# Fitting a nanobody to the strands of AF_0282

A glutamate on a strand of the target, UPF0212 protein AF_0282 from Archaeoglobus fulgidus, sat in a nest of hydrogen bonds from the starting nanobody's CDR2. All structures and binding outcomes here were computed, and none came from an assay.

Target sequence: MPDYLVVLQAAWIVRKARSVEDAMNIAVAEAGKKLNPDLDFVKIDVGDTACPKCNSPLKAVFMVAGVALVGLIFEMKVFNAKSPEHAAKIAKYEIGKRMPRIPLEVIEVAEIE

Starting nanobody: DVQLVESGGGLVQAGGSLRLSCAASGFTFSIRLMYWGRQAPGKGREWVSFISPLSSETAYASSVKGRFTISRDNAKNTLYLQMNNLKPEDTALYYCAKLSSLPNSPDEVSWGQGTQVTVSS

The predicted pose of the binder on its target:
Amino acid sequence: MPDYLVVLQAAWIVRKARSVEDAMNIAVAEAGKKLNPDLDFVKIDVGDTACPKCNSPLKAVFMVAGVALVGLIFEMKVFNAKSPEHAAKIAKYEIGKRMPRIPLEVIEVAEIE
Amino acid sequence: DVQLVESGGGLVQAGGSLRLSCAASGFTFSIRLMYWGRQAPGKGREWVSFISPLSSETAYASSVKGRFTISRDNAKNTLYLQMNNLKPEDTALYYCAKLSSLPNSPDEVSWGQGTQVTVSS
């Protein structure tokens, strides 16, 4: 059975952010803490998101009054999955159970090797 | 509108090097897997390499492994292919591509117009 790379995104809320850079660093750190230690192999960084209506890019960080909304990208390798759809379900489930109030969206799945 | 514009092709002697670029617009480049493909005269299109959004995963066709390096700059919305130790067999029109695939709709490929690479012996 092949291995897959699953790309997911989430919108992350940071309170008491001092700047855009501060908000980004906090979001990545907080998400990483929720995945440790079981999913520490998942790569996390800030990334633009897509408009749900038109699929146009939206800015990765939007900040008002010390509260920031930060777009995060996750890359998770899923080994020996039955199909791309199965890999996506596994990744969404595994990441999602560690951040239950954060909506996750699968962006793309690629067979690796 | 998705646009993929390749550049950096040319005529080069065998053993030489070229660096291809692909300028991307009209979609969220930083969250998409990106691909290089090529088409030699009289042959079908073949996949050459891909790179994940955060560059944590790269892959190469066996014919180019060890000689070609894919990279990306998400701040500049640009994909690159460094091609070293070029061989006459590498002569082709080189394209960058993105898939539009989510797990439920995997079939669409957006291709650029391509940049010609010609390797003389």

Numbering is sequential along each chain and follows no antibody scheme. That glutamate, Glu75, was held by binder Ser52, Ser56 and the backbone of Leu54, while CDR1 lay against target Ile73, Ile107, Glu108 and Ala110. Each trial was made from the parent, meaning the best design up to that point.

## Trial 1: Phe27 to Tyr, Glu57 to Trp

In the binder, CDR1's Phe27 grazed target Pro57, while CDR2's Glu57 formed a salt bridge with target Lys77 and rested on Ile112. With both swapped, predicted binding held steady, and the parent stayed.

Tyr27 made no lasting contact, Trp57 lay against target Lys77 and Ile112, and binder Arg32 lost its salt bridge to Glu108. Packing by the indole may have offset the lost charge pairs.

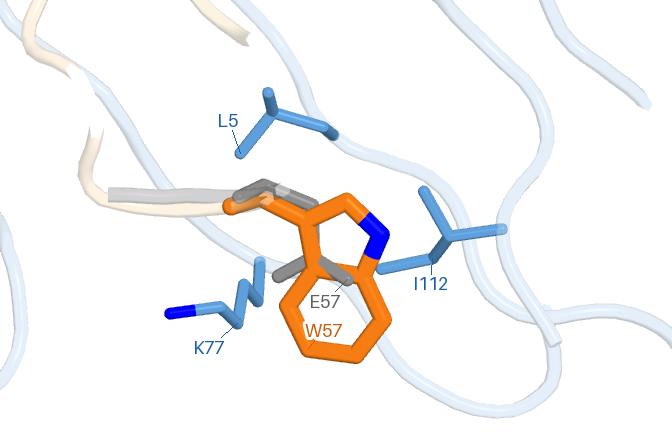
Glu57 to Trp, with the old side chain gray, the new one orange, and target Leu5, Lys77 and Ile112 blue. Dashes in these pictures mark polar contacts in a single prediction; the discussion ignores those that don't recur across predictions.

## Trial 2: Arg32 to Asp, Leu102 to Phe

Arg32 in CDR1 paired with target Glu108, whereas Leu102 in CDR3 had no regular partner. The computed binding call for these swaps was a large loss.

The binder could not be placed reliably. An aspartate facing Glu108 would plausibly turn attraction into repulsion, though the phenylalanine may have contributed.

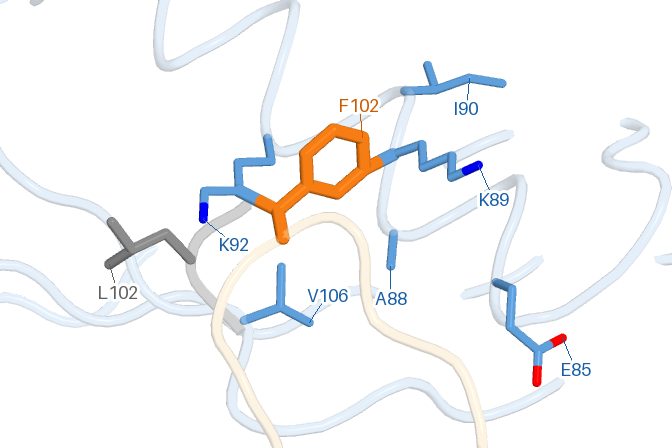
Leu102 to Phe, with the old binder overlaid on the new pose, near target Glu85, Ala88 and Val106.

## Trial 3: Ile31 to Leu

Ile31 in CDR1 nestled against target Ile73 and Ile107. The leucine variant was expected to bind less tightly than the parent.

No trustworthy pose emerged to explain this. Since the swap only moved a branch point, side-chain shape may have mattered in this background.

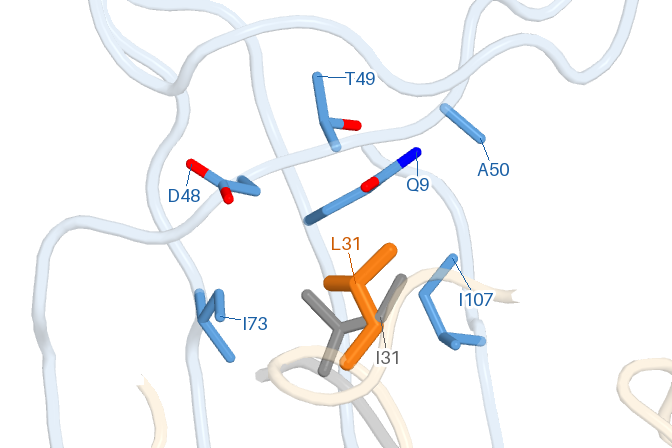
Ile31 to Leu beside target Thr49, Ile73 and Ile107.

## Trial 4: Pro103 to Ile

Pro103 in CDR3 had no consistent contact with the target. The model returned improved binding for isoleucine, and this design became the parent.

Ile103 settled against target Glu85, on a helix, and Val109, on a strand. A branched hydrocarbon probably reached surface that the compact proline ring could not, giving CDR3 a foothold.

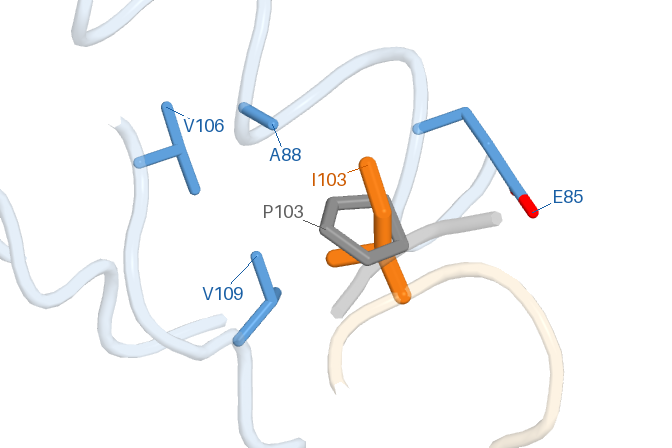
Pro103 to Ile with target Glu85, Ala88, Val106 and Val109.

## Trial 5: Leu54 to His

Leu54 in CDR2 lay among target Lys43, Ile44, Asp45, Ile73 and Glu75. With histidine there, predicted binding was severely impaired.

The complex had no dependable arrangement. Despite its charges, this patch offered plenty of hydrocarbon, which probably suited leucine better than a flat, polar ring.

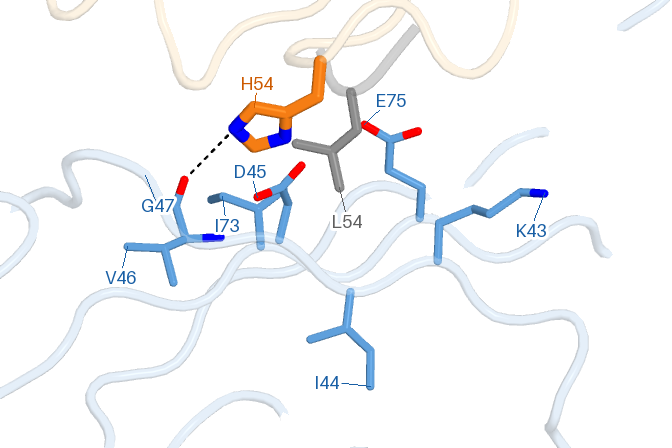
Leu54 to His among target Lys43, Ile44, Asp45, Ile73 and Glu75.

## Trial 6: Tyr35 to Val, Phe50 to Ala

Binder Tyr35 only brushed target Ala110, and binder Phe50 skimmed Glu111 and Ile112. With both rings removed, modelled binding appeared greatly diminished.

The pose was uncertain, and such light contacts hardly explained the loss. One or both aromatics may have supported the nanobody's own loops.

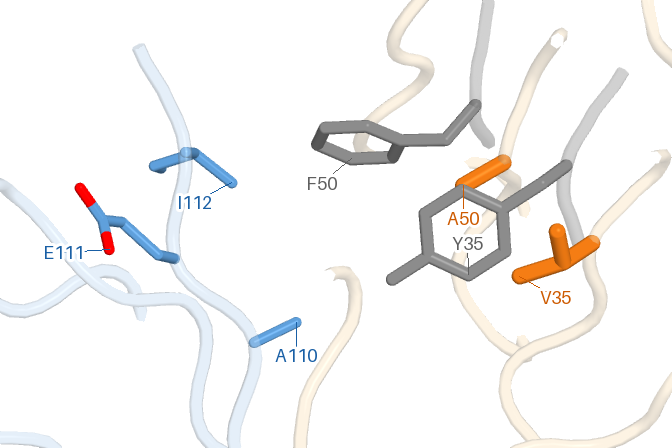
Tyr35 to Val and Phe50 to Ala opposite target Ala110, Glu111 and Ile112.

## Trial 7: Ile31 to Leu, Leu33 to Phe

In CDR1, Ile31 touched target Ile73 and Ile107, while Leu33 lay on Glu108 and Ala110, its backbone hydrogen-bonded to Glu108. The predicted verdict was improved binding, and both swaps entered the parent.

The old contacts survived, with Leu31 adding target Thr49 and Phe33 adding Leu5 and Val7. Covering more hydrophobic strand surface probably helped. Leu31 had fared poorly alone, but that was before Ile103 arrived, so its share here remained unclear.

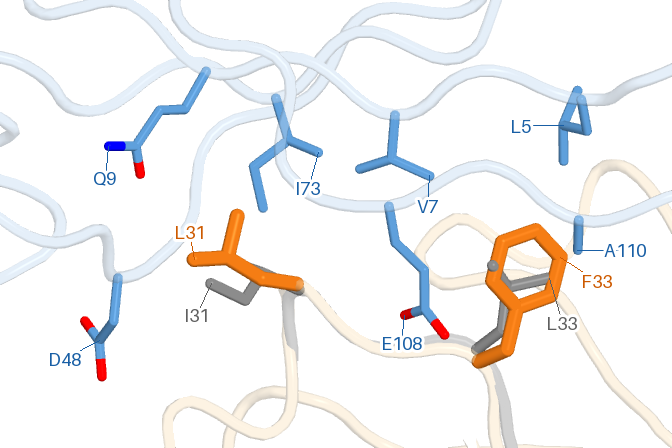
Ile31 to Leu and Leu33 to Phe with target Leu5, Val7, Ile73 and Glu108.

## Trial 8: Phe33 to Ile, Asn104 to Gly

Binder Phe33 covered target Leu5, Val7, Glu108 and Ala110, and CDR3's Asn104 just reached Glu85. The computed call was essentially no change in binding, so the parent was kept.

Ile33 held the same partners, suggesting that an aromatic ring was dispensable. Gly104 made a main-chain hydrogen bond with target Val109 and Ile103 gained Pro84, but Leu31 left Ile107 and the contacts around target Asp48 were reshuffled. These changes may have cancelled out.

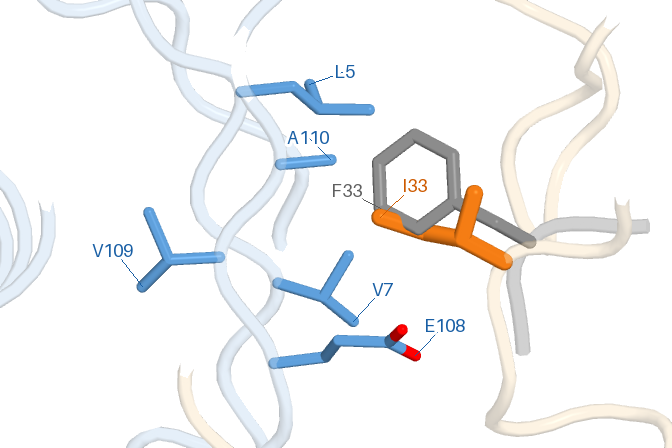
Phe33 to Ile against target Leu5, Val7, Glu108 and Ala110.

## Trial 9: Phe33 to Asn

This swap put a small amide where binder Phe33 had spanned target Leu5, Val7, Glu108 and Ala110. The variant was predicted to bind far less tightly than the parent.

Asn33 added a hydrogen bond to Glu108 but no longer touched Leu5 or Val7, and binder Leu54 slipped off Ile73. The extra polar bond apparently could not pay for uncovering hydrophobic surface.

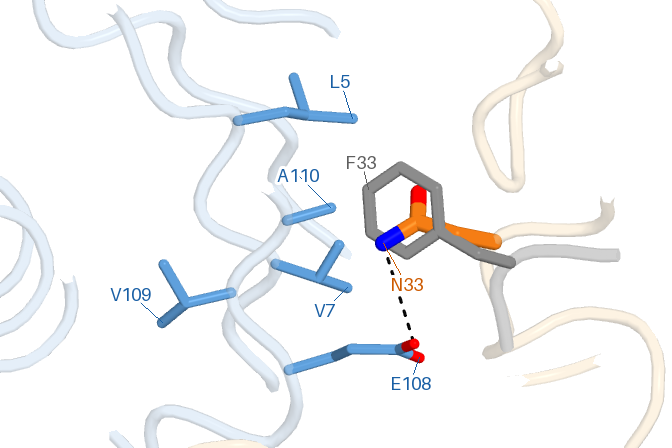
Phe33 to Asn near target Leu5, Val7, Glu108 and Ala110.

## Trial 10: Ser56 to Met

Ser56 in CDR2 gave a hydrogen bond to target Glu75. For methionine, the model indicated impaired binding.

Met56 leaned on target Lys43 and Glu75 and bonded to the latter through its backbone. Farther off, binder Ser101 gained a bond to Glu108 and Ile103 lost Val106. The carboxylate was probably better served by a small hydroxyl than by added bulk.

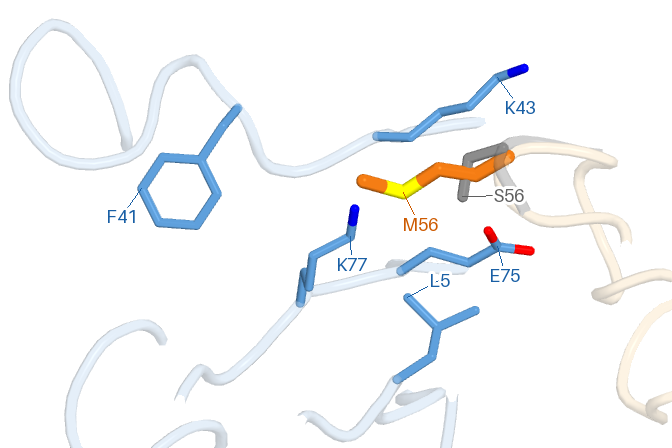
Ser56 to Met with target Phe41, Lys43, Glu75 and Lys77.

## Trial 11: Ile103 to Pro

Binder Ile103, which in this parent touched target Glu85 and Val106, went back to proline. Computed binding was heavily impaired.

No convincing pose remained. Together with trial 4, this suggested that the CDR3 foothold mattered even after CDR1 had been remodelled.

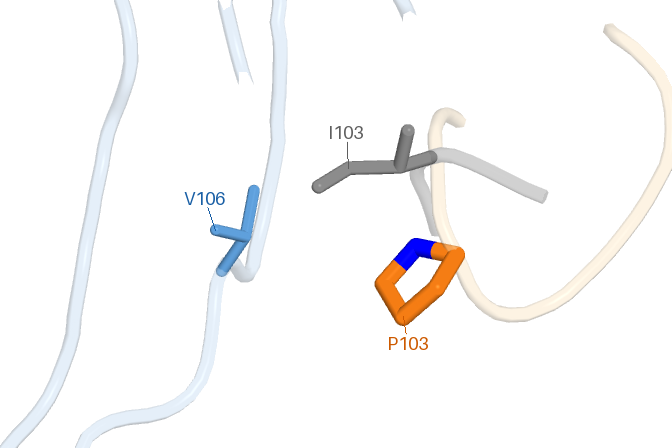
Ile103 to Pro beside target Val106, with the old binder overlaid on the new pose.

## Trial 12: Ser52 to Thr

Ser52 in CDR2 also hydrogen-bonded to target Glu75. With threonine in its place, binding appeared sharply diminished in the prediction.

The binder's position could not be assigned with confidence. Threonine retained a hydroxyl, so its extra methyl may have crowded the site or turned that hydroxyl away from the glutamate.

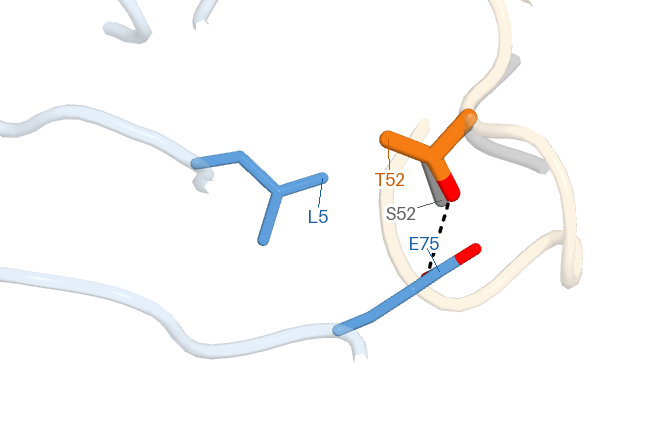
Ser52 to Thr next to target Leu5 and Glu75.

## Trial 13: Phe33 to Ile, Leu99 to Arg, Asn104 to Gly

Binder Phe33 sat on target Leu5, Val7, Glu108 and Ala110. In CDR3, Leu99 had no stable contact and Asn104 grazed Glu85. The verdict was a large improvement in predicted binding, and all three swaps were carried forward.

Ile33 kept the ring's contacts, Arg99 only brushed target Glu108, Gly104 skimmed Pro84 and Glu85, and Leu31 gained Ala50. The other two swaps had been neutral together in trial 8, so Arg99 made the difference in this background. Its faint contact did not explain the gain, but longer-range attraction to this acidic surface might.

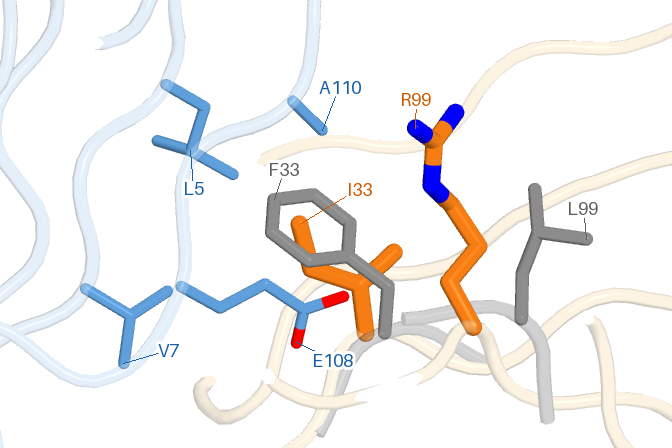
Phe33 to Ile and Leu99 to Arg with target Leu5, Val7, Glu108 and Ala110.

## Trial 14: Phe50 to Ser, Leu54 to Tyr, Ser56 to Trp

In CDR2, Phe50 rested on target Ile112, Leu54 lay across Lys43 to Asp45, Ile73 and Glu75, and Ser56 touched Lys43 and bonded to Glu75. The modelled binding call was a large loss.

Ser50 had no steady partner. Tyr54 found hydrogen bonds to target Val46 and Asp48 but stopped packing against Lys43, Ile44 and Glu75, while Trp56 lacked the serine's bond to Glu75. Binder Thr28 also left Asp48 and Thr49. The fit around Glu75 had probably loosened, though no single swap could be blamed.

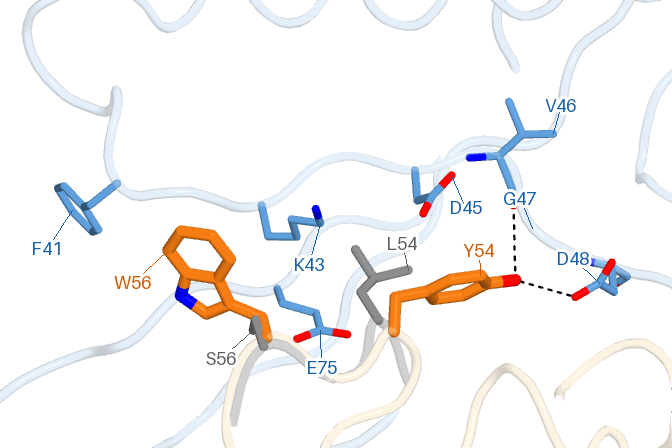
Leu54 to Tyr and Ser56 to Trp among target Lys43, Asp45, Asp48 and Glu75.

## The best design and what the target favored

The design from trial 13 was best overall, with predicted binding far better than the start. It carried Leu31, Ile33, Arg99, Ile103 and Gly104, and its interface was modelled with confidence.

Final nanobody: DVQLVESGGGLVQAGGSLRLSCAASGFTFSLRIMYWGRQAPGKGREWVSFISPLSSETAYASSVKGRFTISRDNAKNTLYLQMNNLKPEDTALYYCAKRSSLIGSPDEVSWGQGTQVTVSS

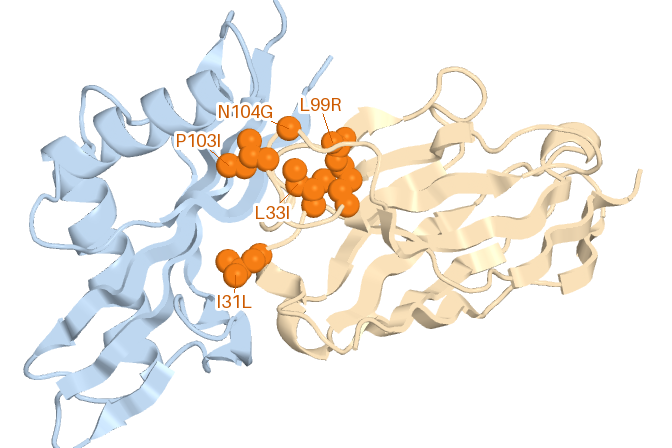
The whole final complex, with the target pale blue, the binder pale orange and the side chains changed from the start as orange spheres.

The predictions favored hydrophobic side chains on the target's strands, with closely fitted polar groups at its glutamates. In CDR2, that meant small serines at 52 and 56 for target Glu75, with leucine at 54. In CDR1, it meant isoleucine or phenylalanine at 33 over Leu5 and Val7, an aliphatic residue at 31 whose best shape may depend on its neighbors, and probably Arg32 opposite Glu108. In CDR3, it meant isoleucine at 103 between helix and strand, and arginine at 99 near Glu108.

The models disfavored asparagine at 33, histidine at 54, extra bulk at 52 or 56, and proline at 103. Combined swaps also argued, less directly, against an acid at 32 and against stripping the aromatics from 35 and 50.